The target is a DUF4468 domain-containing protein from Chryseobacterium.

Target sequence: MKKLLFILIFIPLFSYAQTECEYVGNDRDNSEYYVKDYKKRNHTDYIETWLKIVRTDKIVKTKKGTIKKSGIVSLEKYKFKCEEKTMALESYADYRNGILIKSGNGFGIENDIVPDSIGESLLDYLCSKF

Starting nanobody, numbered sequentially along the chain: EVQLLESGGGEVQPGGSLRLSCAASGFTLSDAYMSWYRQAPGKQREWVSYISPGGSTKYAESVKGRFTISRDNAKNTLYLQMSSLRAEDTAVYYCAKYYPSLLPRPDDEDFVVWGQGTLVTVKP

This is the structural model for those sequences.
Amino acid sequence: MKKLLFILIFIPLFSYAQTECEYVGNDRDNSEYYVKDYKKRNHTDYIETWLKIVRTDKIVKTKKGTIKKSGIVSLEKYKFKCEEKTMALESYADYRNGILIKSGNGFGIENDIVPDSIGESLLDYLCSKF
Amino acid sequence: EVQLLESGGGEVQPGGSLRLSCAASGFTLSDAYMSWYRQAPGKQREWVSYISPGGSTKYAESVKGRFTISRDNAKNTLYLQMSSLRAEDTAVYYCAKYYPSLLPRPDDEDFVVWGQGTLVTVKP
């Protein structure tokens, strides 16, 4: 009986830790930013992480007319460098209502992180973990 | 209102050089994520070069070592210096301003504005 209770405590904790996104903040358009599965491999100068971005609805003008982008959640793979204060977008996937609608590669090059931006909040959060 | 006005296109012999300009208005160029794209007749538009606000640059493999992206912040103007031009460089060239949430992507989902383009013709 006591061993069964001990097993139940461990199972929820492991599942929770492996799937949980950690909220960091919002950008100026109120899109919400979460980090997941951040890690720093030995002998590297960067933190790898997934970002989950819950995007605010937008209306985008095109040459063929206007389109509404709503219900978009993006998963974006980043590298952050704490000392250089840079970030690079490696790859992305966009979902609408849980359905993959687009994916691709980023430019994969380092960009300076703008002070007082959500990028700085993400950098500070991630760098505090290591 | 954000506007982009490309200029500097024309006809050139193989091996020649051209400098394209993109005069920007309605925003500060040094705060922006910018690219050049091109579209050859009958082909899809392809990415050519990128510059970040901090001045980090990237080039498509087909133009690396021959093209240079730059800007003059005082004139609010983006440039593409093209050298060693080849017949396959013939295209309409567009500058583009990104509106990313965090960082832009090479595809056009994050595009808000580009200009009407400037034609570059490299004679056979």

All structures here are models, and every effect on binding is a computed estimate that no experiment has checked.

## Step 1: L103F and F111D

In the binder's CDR3, Leu103 rests against target Tyr78, Met87, Ala88, Leu89 and Asn111, while Phe111 grazes target Val60. Together, the swaps are predicted to diminish binding greatly.

Phe103 keeps the same neighbors and Asp111 forms a salt bridge with target Lys58. However, the binder's own Lys58 stops packing against target Phe107, and binder Ser101 loses its backbone hydrogen bond to target Tyr33. This step cannot separate the two swaps' effects.

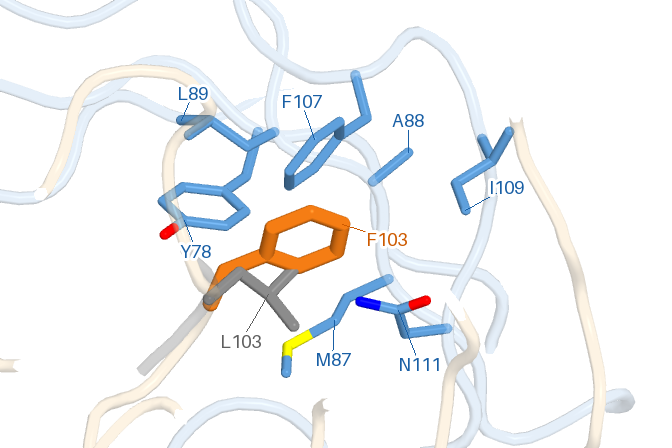
L103F, with the old side chain gray, the new one orange and target residues, including Tyr78, Met87 and Leu89, blue. Each close-up shows one of several predicted models, with close polar atoms joined by dashes; the text follows the consensus of the predictions, so the two can differ.

## Step 2: L103I

Only binder Leu103 changes, on the largely hydrophobic patch around target Tyr78 and Met87. The variant is a much poorer predicted binder than the baseline.

Isoleucine touches the same residues, though binder Ser101 again loses its backbone bond to target Tyr33. The contacts hardly explain so large a penalty, but branching next to the backbone may fit this loop badly.

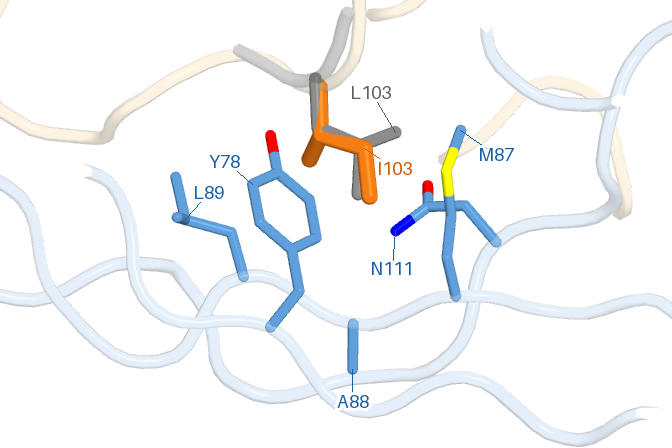
L103I beside target Tyr78, Met87, Ala88, Leu89 and Asn111.

## Step 3: Y50M and S56N

In CDR2, Tyr50 lies against target Phe107 and Ile109 and hydrogen-bonds to Asn111, while binder Ser56 bonds to the backbone of target Glu110. Replacing both is computed to be unfavorable.

Met50 retains only Phe107, Asn56 bonds to target Asp112 instead, and binder Ser101 loses its backbone bond. Methionine has neither a ring nor a hydroxyl, which may account for part of the cost.

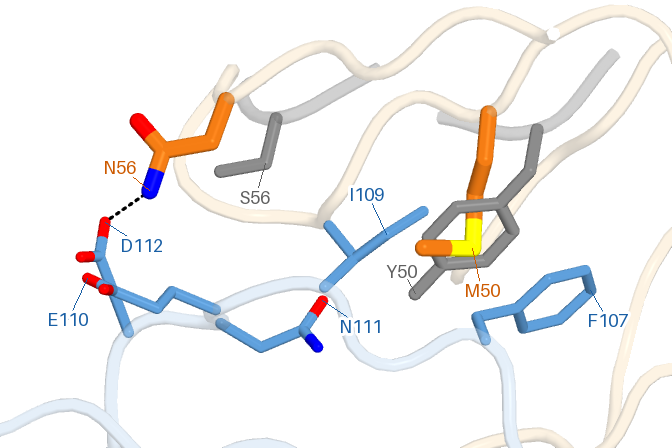
Y50M and S56N with target Phe107, Ile109, Glu110, Asn111 and Asp112.

## Step 4: Y33S and R105M

The binder's Tyr33, in CDR1, only brushes target Asn111. Its Arg105, in CDR3, forms salt bridges with target Glu76 and Asp94 and leans on Tyr92, near the like charge of target Arg55. The pair of swaps is predicted to be severely damaging.

The model yields no reliable placement for this variant. Losing the salt bridges is a plausible cause, although Y33S may contribute.

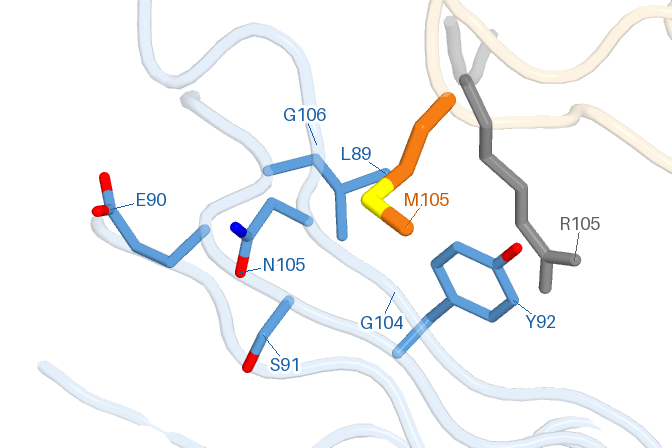
R105M overlaid on the earlier design's pose, near target Leu89, Tyr92 and Asn105.

## Step 5: T57V and E109R

Thr57 in CDR2 makes glancing contact with target Ile109, as Glu109 in CDR3 does with target Lys69 and Lys102. These swaps are predicted to boost binding, and both enter the baseline.

Val57 still only skims Ile109, and Arg109 finds no lasting partner. The contacts do not explain the gain, and neither swap can be credited alone.

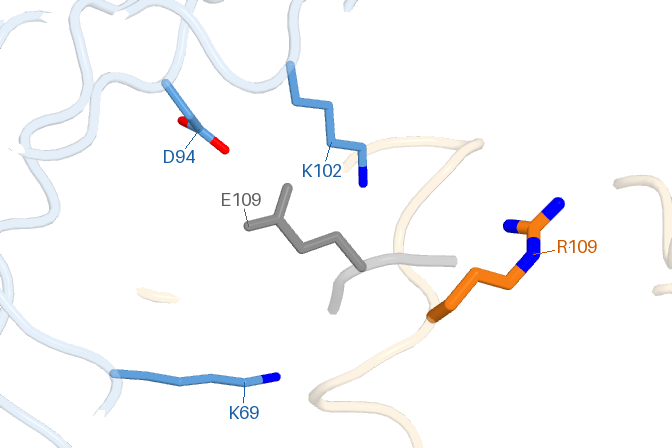
E109R near target Lys69, Asp94 and Lys102.

## Step 6: Y50W and P106Y

Binder Tyr50 engages target Phe107, Ile109 and Asn111, and Pro106 in CDR3 sits against target Gly106 and Phe107. Enlarging both is computed to be highly unfavorable relative to the new baseline.

Trp50 touches only Asn111, and Tyr106 only Phe107. Binder Ser56 and Lys58 lose their hydrogen bonds to the target backbone, and binder Tyr98 leaves Phe107. The added bulk probably disturbs the close fit around that ring.

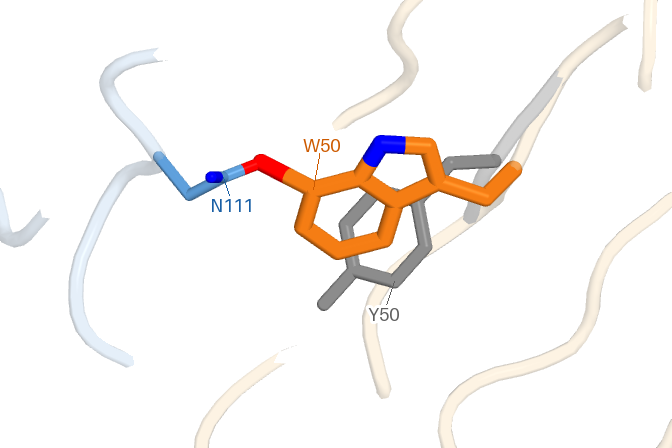
Y50W beside target Asn111, with the old binder overlaid on the new pose.

## Step 7: Y98P

Tyr98, early in CDR3, is one of the side chains surrounding target Phe107. Proline here makes a far poorer predicted binder.

Pro98 has no stable target contact, and the nanobody shifts. Its Tyr99 and Pro100 now meet target Lys58 and Asp29, but its Arg105 nears the positive target Lys102, and binder Ser56, Ser101 and Asp107 lose hydrogen bonds. Removing the aromatic ring while constraining the backbone likely alters how the whole loop sits.

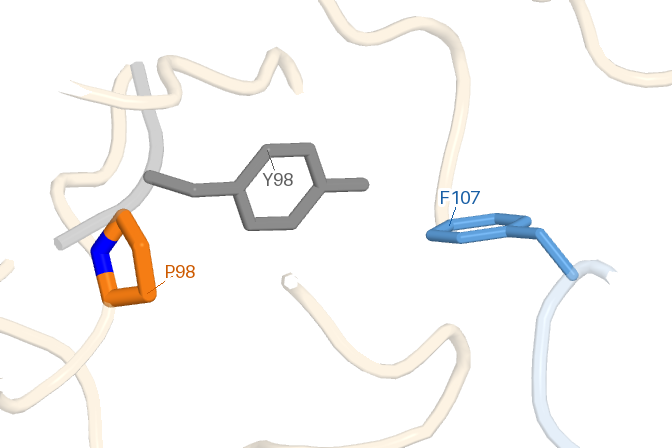
Y98P next to target Phe107.

## Step 8: L103S and D107F

Binder Leu103 covers the target's hydrophobic patch. Asp107, also in CDR3, packs against and hydrogen-bonds to target Tyr92 and Lys102, forming a salt bridge with the lysine. The swaps are predicted to diminish binding sharply.

No dependable complex emerges. A small polar residue on a greasy surface and a nonpolar ring in place of a charge partner could each be responsible.

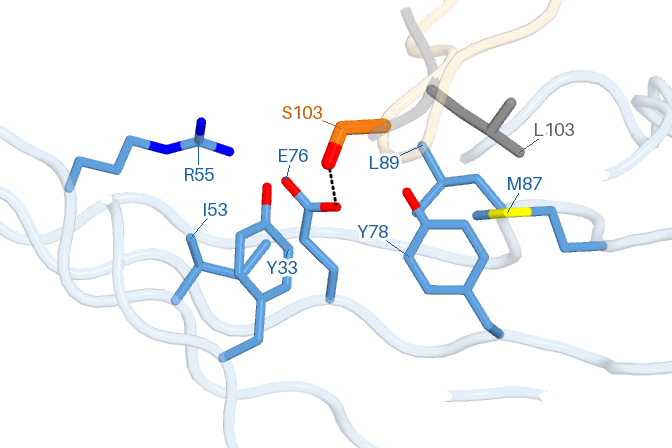
L103S among target residues including Tyr78, Met87 and Leu89.

## Step 9: Y50N and L103F

Binder Tyr50 and Leu103 both reach target Asn111, the first also touching Phe107 and Ile109, the second the patch around Met87. Changing them together is predicted to be very damaging.

The binding geometry is too uncertain to assign contacts. Both positions have featured in earlier losses, so two neighboring parts of the interface may be compromised at once.

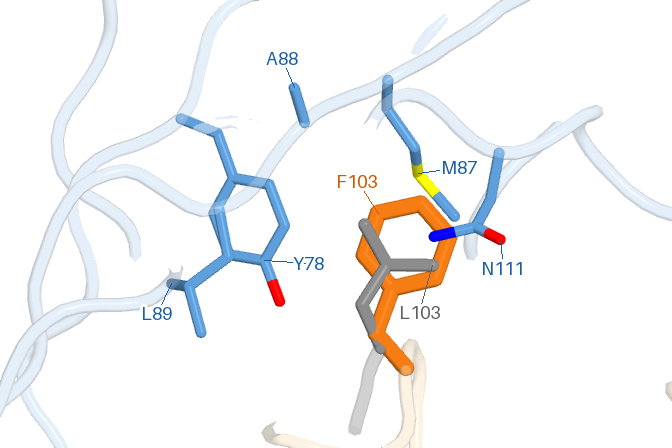
L103F with target Tyr78, Met87, Ala88, Leu89 and Asn111.

## Step 10: R105H and F111D

Binder Arg105 pairs with target Glu76 and Asp94, whereas binder Phe111 has no persistent contact in this baseline. The combination is computed to be strongly unfavorable.

The variant cannot be placed with confidence. Histidine is shorter than arginine and mostly neutral, so it probably cannot sustain the salt bridges.

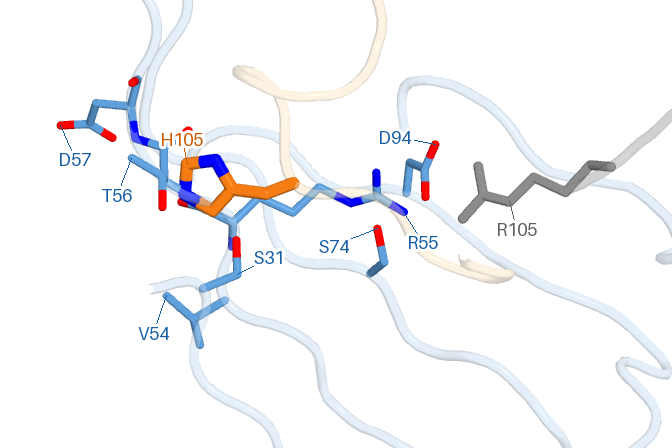
R105H overlaid on the earlier design's pose, near target Arg55, Ser74 and Asp94.

## Step 11: V57T and L103F

Binder Val57, which lightly touches target Ile109, reverts to threonine, and Leu103 on the hydrophobic patch becomes phenylalanine. The result is a much poorer predicted binder, so the baseline keeps Val57 and Leu103.

Phe103 misses target Ala88. Binder Asp110 gains a salt bridge to target Lys69, but binder Ser56 loses its hydrogen bond, and binder Lys58 and Tyr98 no longer pack against target Phe107. Phe103 has now fared badly with three different companions, suggesting that the ring is a poor fit.

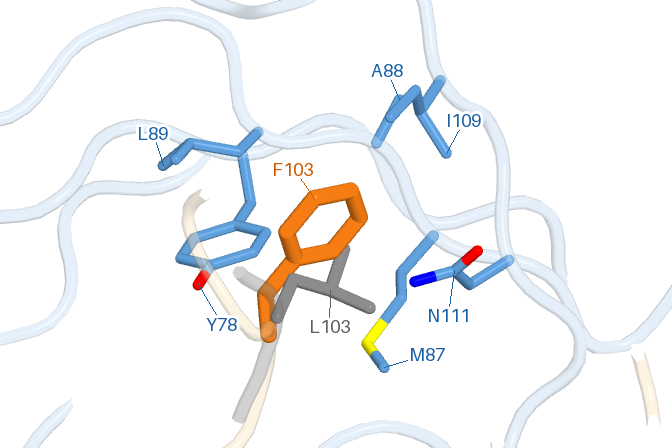
L103F with target residues including Tyr78, Met87, Leu89 and Ile109.

## Step 12: R105P and F111D

Proline replaces binder Arg105, the partner of target Glu76, Asp94 and Tyr92, and aspartate replaces the unengaged binder Phe111. This is predicted to diminish binding severely.

Again the model settles on no trustworthy arrangement. Proline removes the positive charge and restricts the backbone, and either could unseat CDR3.

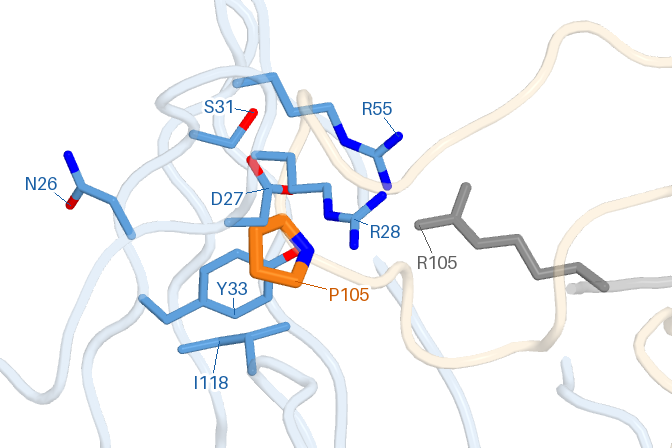
R105P overlaid on the earlier design's pose, near target Asp27, Tyr33 and Arg55.

## Step 13: F111D

Binder Phe111, which lacks a steady target partner, now changes alone. The swap is predicted to be advantageous and joins the baseline.

Asp111 forms a salt bridge with target Lys58, and binder Asp110 gains one with target Lys69. These apparently outweigh binder Arg105 nearing target Lys102 and the loss of binder Ser101's backbone bond, which therefore seems dispensable. The penalties in steps 1, 10 and 12 now point to the accompanying swaps at 103 and 105.

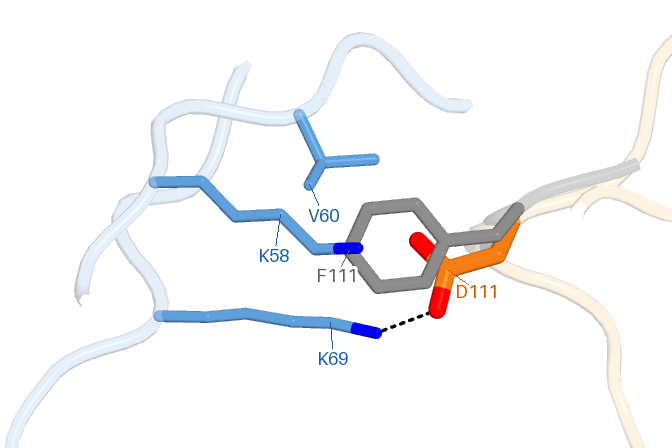
F111D with target Lys58, Val60 and Lys69.

## Step 14: P106V

Binder Pro106 nestles against target Gly106 and Phe107. Valine in its place is computed to be unfavorable.

Val106 keeps both contacts and adds a backbone-to-backbone hydrogen bond with target Asn105, while binder Arg105 gains a bond to target Ser74. Yet binder Asp107 loses its salt bridge, backbone bond and packing with target Lys102. Proline's rigidity may be what holds this neighbor in position.

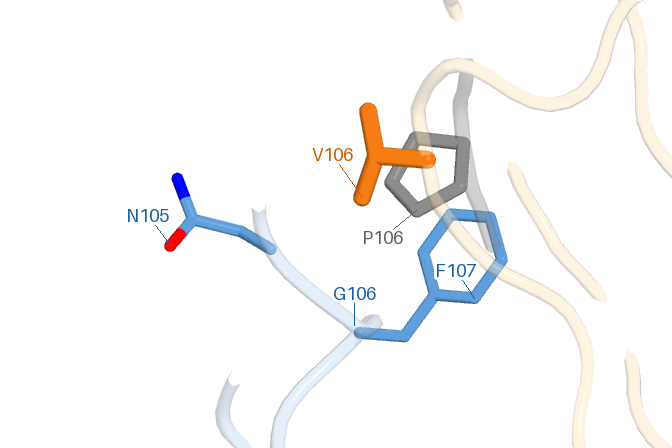
P106V beside target Asn105, Gly106 and Phe107.

## Step 15: P106S

The same binder proline, against target Gly106 and Phe107, becomes a small polar serine. This variant is also a poorer predicted binder.

Ser106 hydrogen-bonds to the backbone of target Asn105 and keeps Phe107, but leaves Gly106. Binder Arg105 again reaches target Ser74, and binder Asp107 again releases target Lys102. The repeated pattern suggests that loop shape matters more here than extra hydrogen bonds.

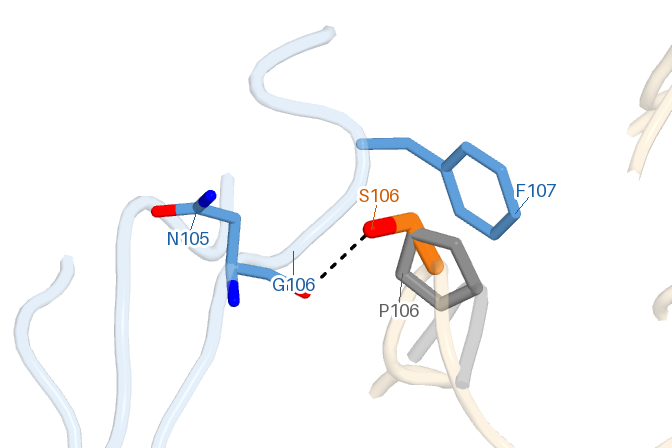
P106S beside target Asn105, Gly106 and Phe107.

## The resulting design

The best design is that of step 13, carrying T57V, E109R and F111D. It is a far better predicted binder than the start, and its interface is modeled with confidence.

Final sequence: EVQLLESGGGEVQPGGSLRLSCAASGFTLSDAYMSWYRQAPGKQREWVSYISPGGSVKYAESVKGRFTISRDNAKNTLYLQMSSLRAEDTAVYYCAKYYPSLLPRPDDRDDVVWGQGTLVTVKP

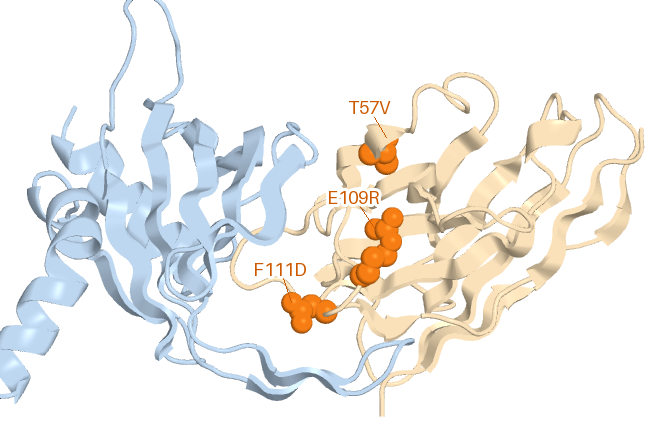
The final complex, with the target pale blue, the binder pale orange and the side chains changed by T57V, E109R and F111D as orange spheres.

The predictions favor a binder that surrounds target Phe107 with aromatic Trp47, Tyr50 and Tyr98, together with Lys58, Pro104 and Pro106. They also favor binder Leu102 and Leu103 on the patch around target Tyr78 and Met87, where shape appears to count, since even isoleucine is costly at 103.

Around this core, the favored charges complement the target's: Arg105 faces target Glu76 and Asp94, while Asp107, Asp110 and Asp111 face target Lys102, Lys69 and Lys58, respectively. The predicted gains come from peripheral positions that initially make little contact. The models argue against proline at 98, against replacing Leu103 or Pro106 and, on the evidence of paired swaps only, against replacing Tyr50, Arg105 or Asp107.